# Designing a nanobody against Rap1 GTPase-GDP dissociation stimulator 1

The target, Rap1 GTPase-GDP dissociation stimulator 1 from Percomorphaceae: MENLREALEKLKLASTDSTTDSMETSLDCLLTALAQNNTEASRKMQGMGVLPLLPTLLSPQSSCTPKVANIIAEMAKNEFMRNPCVEAGLIPPLVQLLNSSDQEVLLQTGRALGNICYDSRK

The starting nanobody, numbered sequentially along its chain: QVQLVESGGGLVQAGGSLRLSCTASGYYPNIYNMAWYRQAPGKERELVAAILSLGLTIYADSVKGRFTISRDNTKNTVSLQMDSLKPEDTAVYYCNAEAFDEETGNLYRFWGQGTQVTVSS

Predicted complex (target, then binder):
Amino acid sequence: MENLREALEKLKLASTDSTTDSMETSLDCLLTALAQNNTEASRKMQGMGVLPLLPTLLSPQSSCTPKVANIIAEMAKNEFMRNPCVEAGLIPPLVQLLNSSDQEVLLQTGRALGNICYDSRK
Amino acid sequence: QVQLVESGGGLVQAGGSLRLSCTASGYYPNIYNMAWYRQAPGKERELVAAILSLGLTIYADSVKGRFTISRDNTKNTVSLQMDSLKPEDTAVYYCNAEAFDEETGNLYRFWGQGTQVTVSS
């Protein structure tokens, strides 16, 4: 969790500086934290106000987009995260990414949208 | 927990066919995203094909036109029909699923143990 807090602070800073290497490293750390304890990492990410930053990171031109979509898909595995993802404005940029020719982008975007919308589809 | 059991791997000559099957069993009856990944020695695990709850079917470029993913929701089974096999298709193939846990309201991602596919020239 100490590493998670540091990565989240760096991600918030990188989002203002637009540096790809710093952002990619932070995103990898977030994915690792989600893999270790998804619920705890998701709550920390929500509590640190990261969700509103994510729509801006879903650019079709960014090499980080598959990782950002993967993070969203992983957070949205938690029911308590699904409405916050909608409220953060993640659905429109995710829908746009369904037009991508990049198979990893398509996979993670499809997972993210499906997970965010899971309960509405039952 | 969900248990994923792969079958159908083996040795086949180039140009041949194999059909992989993966059956999900256990407590979580609502499997909704299923996929096949593969990992060749010394390489990273890569997506082969996925069938997602939104109706998306996704194939890696290297297998388009040769592989077909399908699922039978009544048996929680996903299959991968692999035609026109090439030596570069040689890998361990892993089944992956996302399942709904009714008790927690959360989705969980599960992996099978893998099945070896070997394509000889």

Every structure and binding outcome here is a computational estimate, and none has been measured.

## The three CDR loops

What does L54H, in the binder's CDR2, do to the starting design?

Prediction: Computed affinity falls. Neither version settles into a reliable pose, so contacts cannot explain the drop. The starting design remains the incumbent, the best design to date.

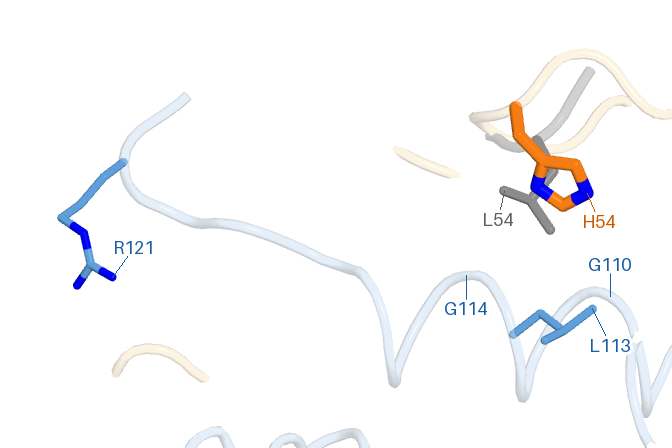
L54H near the target's G110, L113 and G114, with the old side chain gray, the new one orange and target residues blue. Throughout, dashed lines are the polar contacts of just the one model drawn; the text counts only contacts that most of the models share.

How does N30S+F100H, spanning CDR1 and CDR3, compare?

Prediction: Modelled affinity holds level. H100 rests against the target's Y118 and hydrogen-bonds to it, while S30 finds no lasting partner. The incumbent, which offers no dependable pose for comparison, stays.

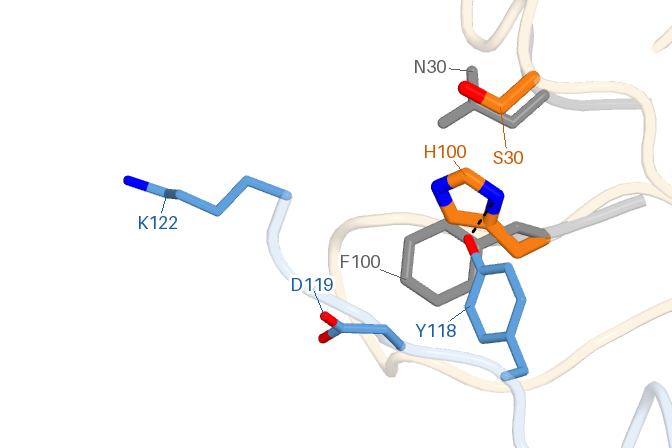
N30S+F100H with the target's Y118, D119 and K122.

What happens with L107S in CDR3?

Prediction: Expected affinity rises, making this candidate the incumbent. A defined pose emerges, with the backbone of S107 hydrogen-bonded to that of the target's K77. A small polar side chain may let the loop approach more closely than leucine allows.

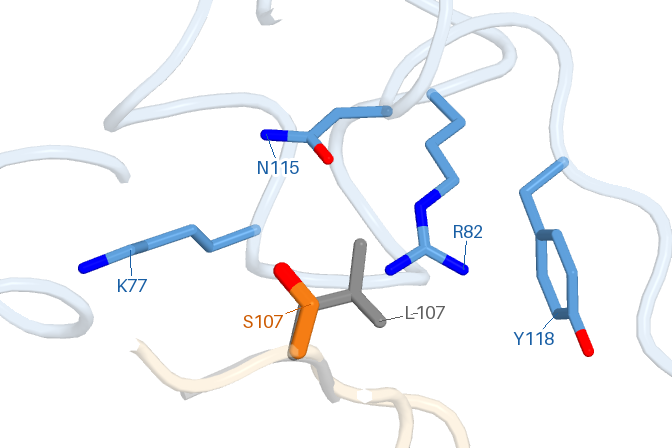
L107S with the target's K77, R82, N115 and Y118.

## From the target's E74 to its G114

How does the CDR3 pair S107D+R109I fare?

Prediction: Computed affinity falls sharply. The pose becomes uncertain, taking with it the bond from S107 to the target's K77 and the contact between R109 and the target's R111. Neither mutation can be singled out, and both are dropped.

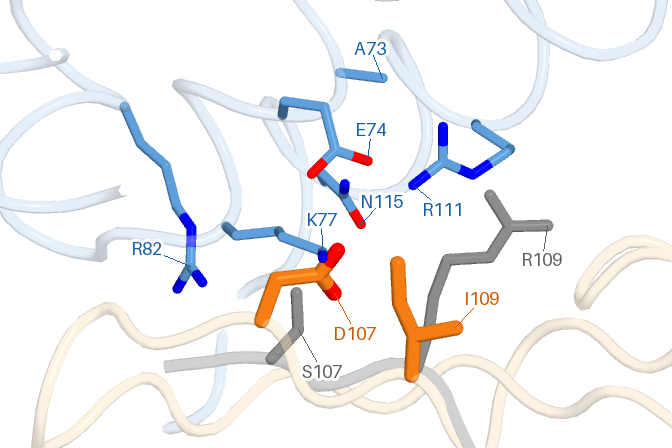
S107D+R109I laid onto the earlier pose, near the target's E74, K77 and R111.

What about N30F+N106L, in CDR1 and CDR3?

Prediction: There is a large fall in modelled affinity, and no trustworthy pose remains. In the incumbent, N30 hydrogen-bonds to the target's Y118, and N106 to the backbone of the target's E79. Hydrophobic side chains can make neither bond, which plausibly explains the loss.

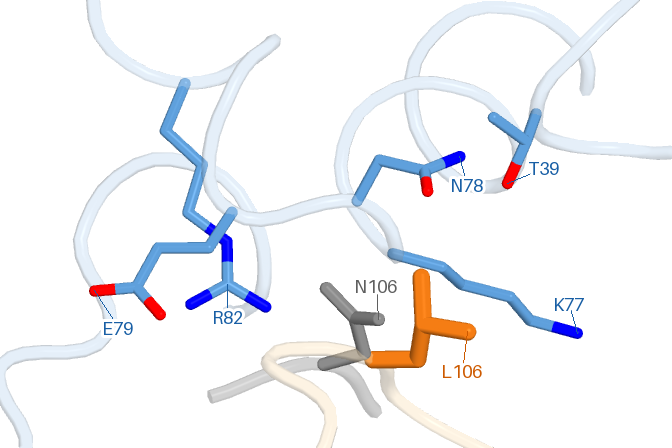
N106L with the target's K77, N78, E79 and R82.

What comes of S53F in CDR2?

Prediction: Expected affinity is about the same. Serine only grazes the target's G114, whereas phenylalanine lies against both L113 and G114 of the target. The added contact brings no evident benefit, and S53 stays.

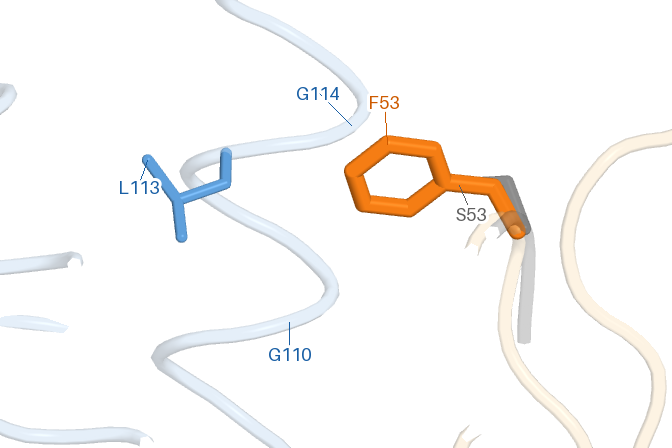
S53F with the target's G110, L113 and G114.

What does N106I do in CDR3?

Prediction: Computed affinity falls, and the placement becomes unreliable. Isoleucine, like leucine before it, lacks an amide to bond with the backbone of the target's E79. This lone mutation suggests that the binder's N106 helps anchor the loop, and the asparagine is kept.

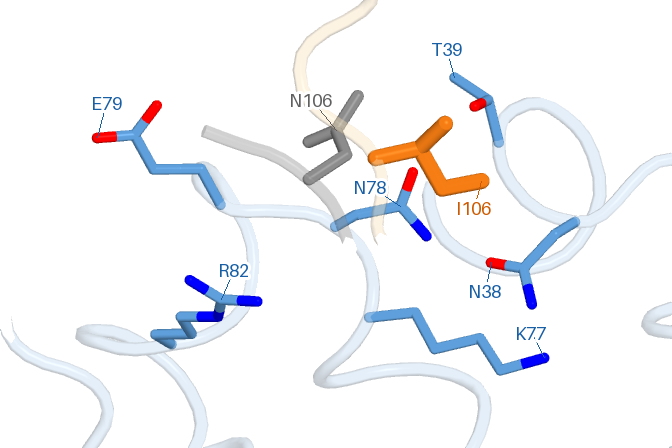
N106I with the target's K77, N78, E79 and R82.

How does R109E, a charge reversal in CDR3, turn out?

Prediction: Modelled affinity rises, and R109E joins the incumbent. The arginine sits against the target's R111, positive beside positive, while the glutamate forms a salt bridge with the target's K77. Trading repulsion for attraction apparently outweighs having the target's acidic E74 nearby.

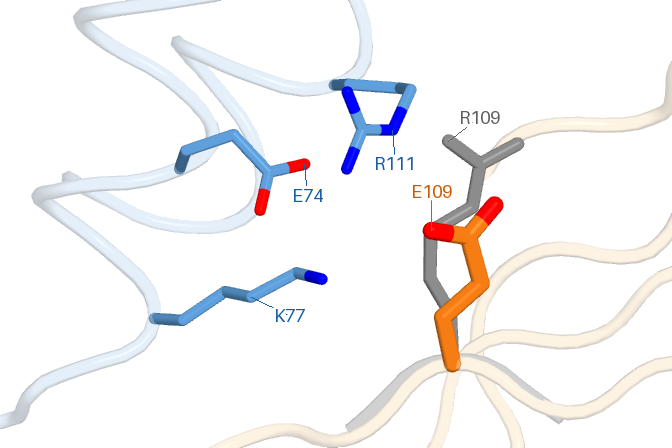
R109E with the target's E74, K77 and R111.

## CDR1, CDR2 and the target's helical face

What is the effect of Y28F in CDR1?

Prediction: Expected affinity barely moves. Neither ring makes lasting contact with the target, so the hydroxyl probably has no role in the interface. Y28 stays.

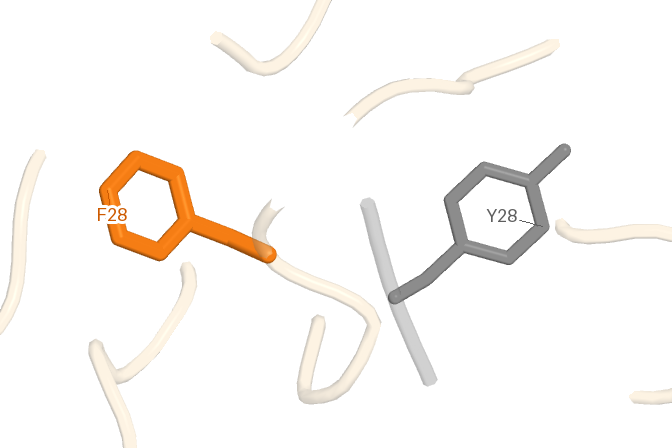
Y28F, with no target residue close enough to draw.

Where does Y32F+L54A, in CDR1 and CDR2, land?

Prediction: Computed affinity is essentially unchanged, and the incumbent stands. F32 gives up the tyrosine's hydrogen bond to the target's N115 but lies against K77, N115 and Y118 there. A54 loses the leucine's contact with the target's G110 and L113.

The pose also shifts. The binder's L52 and S53 gain contacts while its I58, E98 and F100 lose some, so the changes may cancel.

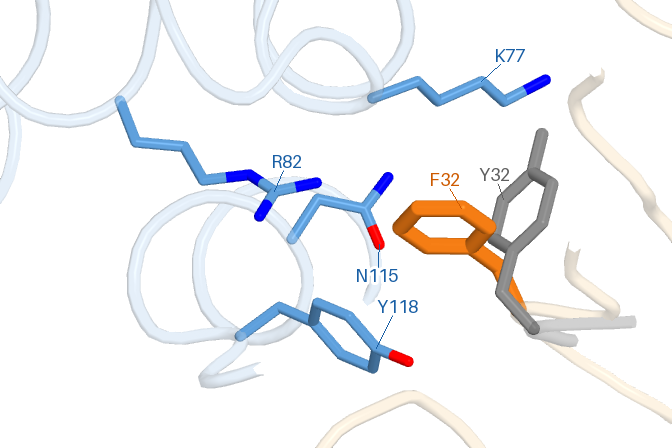
Y32F near the target's K77, N115 and Y118, with the old binder laid onto the new pose.

What about Y32F+S53K+I58V, across the same two loops?

Prediction: A rise in modelled affinity carries all three into the incumbent. F32 again lacks the hydrogen bond to the target's N115 and leans on its G114 and N115, while the binder's S107 now bonds to that N115. K53 only brushes the target's G114, C117 and Y118, and the smaller V58 keeps the target's Q103 and L106 but loses its L107.

The binder's L54 and S107 also shed some packing. The new hydrogen bond may help, but no single mutation can take the credit.

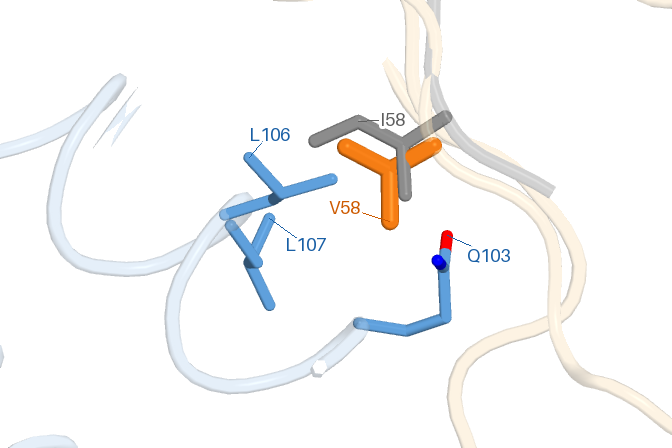
I58V with the target's Q103, L106 and L107.

How does L52F in CDR2 fare?

Prediction: Expected affinity falls, so the incumbent stays. The ring keeps the leucine's contacts with the target's L107 and G110 and adds its R111, but the pose moves. Despite new contacts elsewhere, the binder's F32, V58 and E98 lose their packing against the target's G114, Q103 and R111, respectively. The larger ring may fit poorly among its present neighbors.

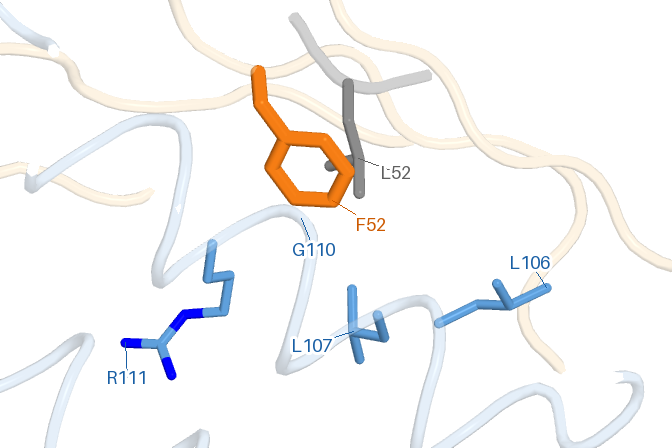
L52F with the target's L106, L107, G110 and R111.

And N33L+L52F, which adds a CDR1 mutation?

Prediction: Computed affinity rises, and the pair becomes part of the incumbent. Where N33 only skims the target's R111, L33 presses against it, and F52 again covers the target's L107, G110 and R111. The binder's E98 trades packing against R111 for a hydrogen bond to the target's N115.

N33L therefore makes the difference when F52 is present, perhaps by completing a nonpolar cradle for the arginine's hydrocarbon stem. Its effect alone is untested.

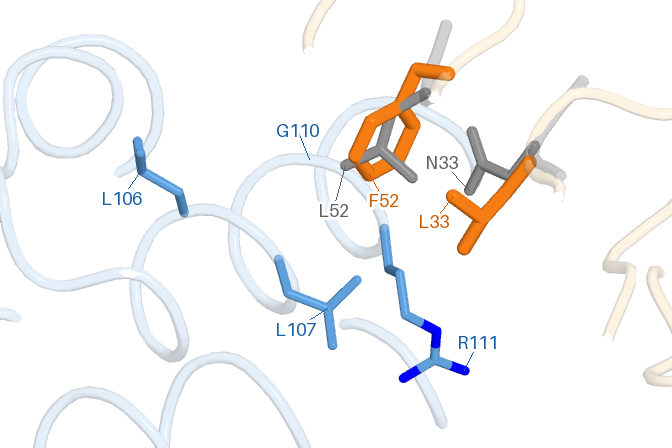
N33L+L52F with the target's L106, L107, G110 and R111.

What follows from V58Y+T104R, in CDR2 and CDR3?

Prediction: Modelled affinity falls steeply, and both are discarded. Valine sits against the target's Q103, L106 and L107, whereas tyrosine exchanges L106 for E104. The binder's R104, like the threonine, scarcely reaches the target's E79, and its S107 gains contact with the target's K77. These modest changes do not account for so large a drop.

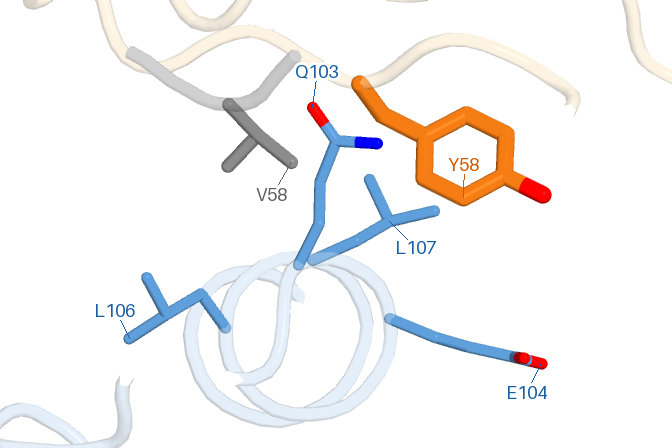
V58Y with the target's Q103, E104, L106 and L107.

## The CDR3 loop

What does F100W+E109W do?

Prediction: Expected affinity falls a long way. F100 nestles against the target's R82, N115 and Y118, but W100 holds no stable contact. W109 touches the target's R111 yet cannot replace the glutamate's salt bridges to K77 and R111 of the target. Either loss could matter, and the incumbent stays.

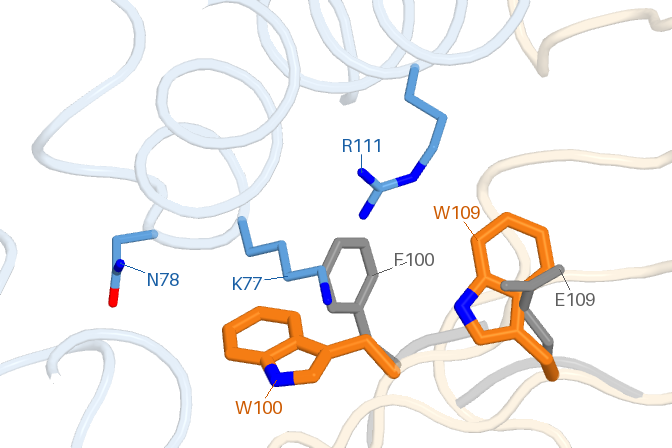
F100W+E109W near the target's K77, N78 and R111, with the old binder laid onto the new pose.

How does E102D+S107D compare?

Prediction: Computed affinity falls heavily and the pose is no longer dependable, so neither is kept. In the incumbent, E102 only grazes the target's Y118, while S107 bonds to the target's N115 and K77 backbone. S107D appears in two candidates that lose the pose, which makes it the likelier cause, though it is never tested alone.

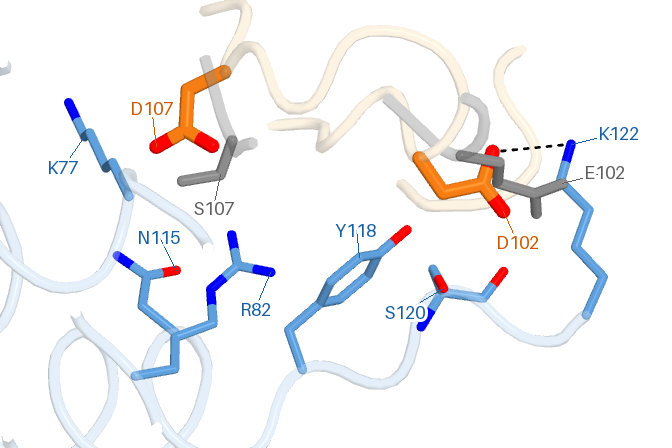
E102D+S107D with the target's K77, R82, N115 and Y118.

## The whole interface

The best design is the incumbent formed by N33L+L52F. It carries Y32F+N33L+L52F+S53K+I58V+L107S+R109E, with a confidently modelled interface and predicted affinity far above that of the start.

Its sequence: QVQLVESGGGLVQAGGSLRLSCTASGYYPNIFLMAWYRQAPGKERELVAAIFKLGLTVYADSVKGRFTISRDNTKNTVSLQMDSLKPEDTAVYYCNAEAFDEETGNSYEFWGQGTQVTVSS

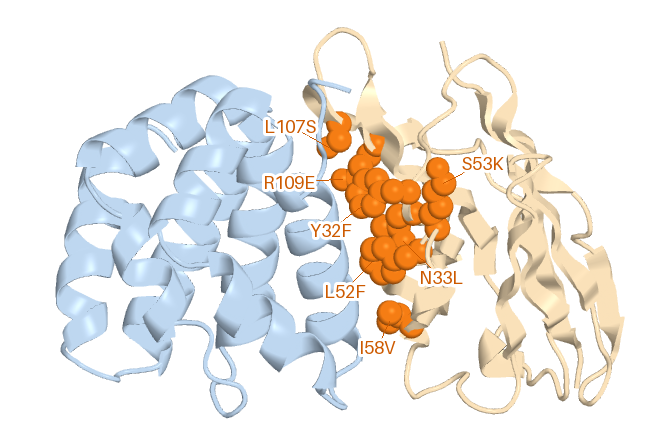
The final complex, with the target pale blue, the binder pale orange and side chains that differ from the start as orange spheres.

What does this target want from a binder?

The predictions favor nonpolar side chains along the target's helical face at L106, L107, G110, R111 and G114. The binder supplies F32, L33, V58 and the framework residue L47, plus F52, which is favored only alongside L33.

They also favor acidic partners for the target's positive charges: the binder's E109 bridges to K77 and R111, and its E98 to R111. Small polar residues suit the rest of the CDR3 contact, with S107 bonding to the target's K77 backbone and N115, and N106 to its E79 backbone. The binder's F100 and N30 engage the target's Y118, by packing and by a hydrogen bond.

The predictions argue against hydrophobic residues at binder position 106, and against leucine at 107 or arginine at 109. Aspartate at 107, tyrosine at 58 and tryptophan at 100 or 109 are also suspect, although each is seen only in combination. Extra contact alone, as with S53F, need not raise predicted affinity.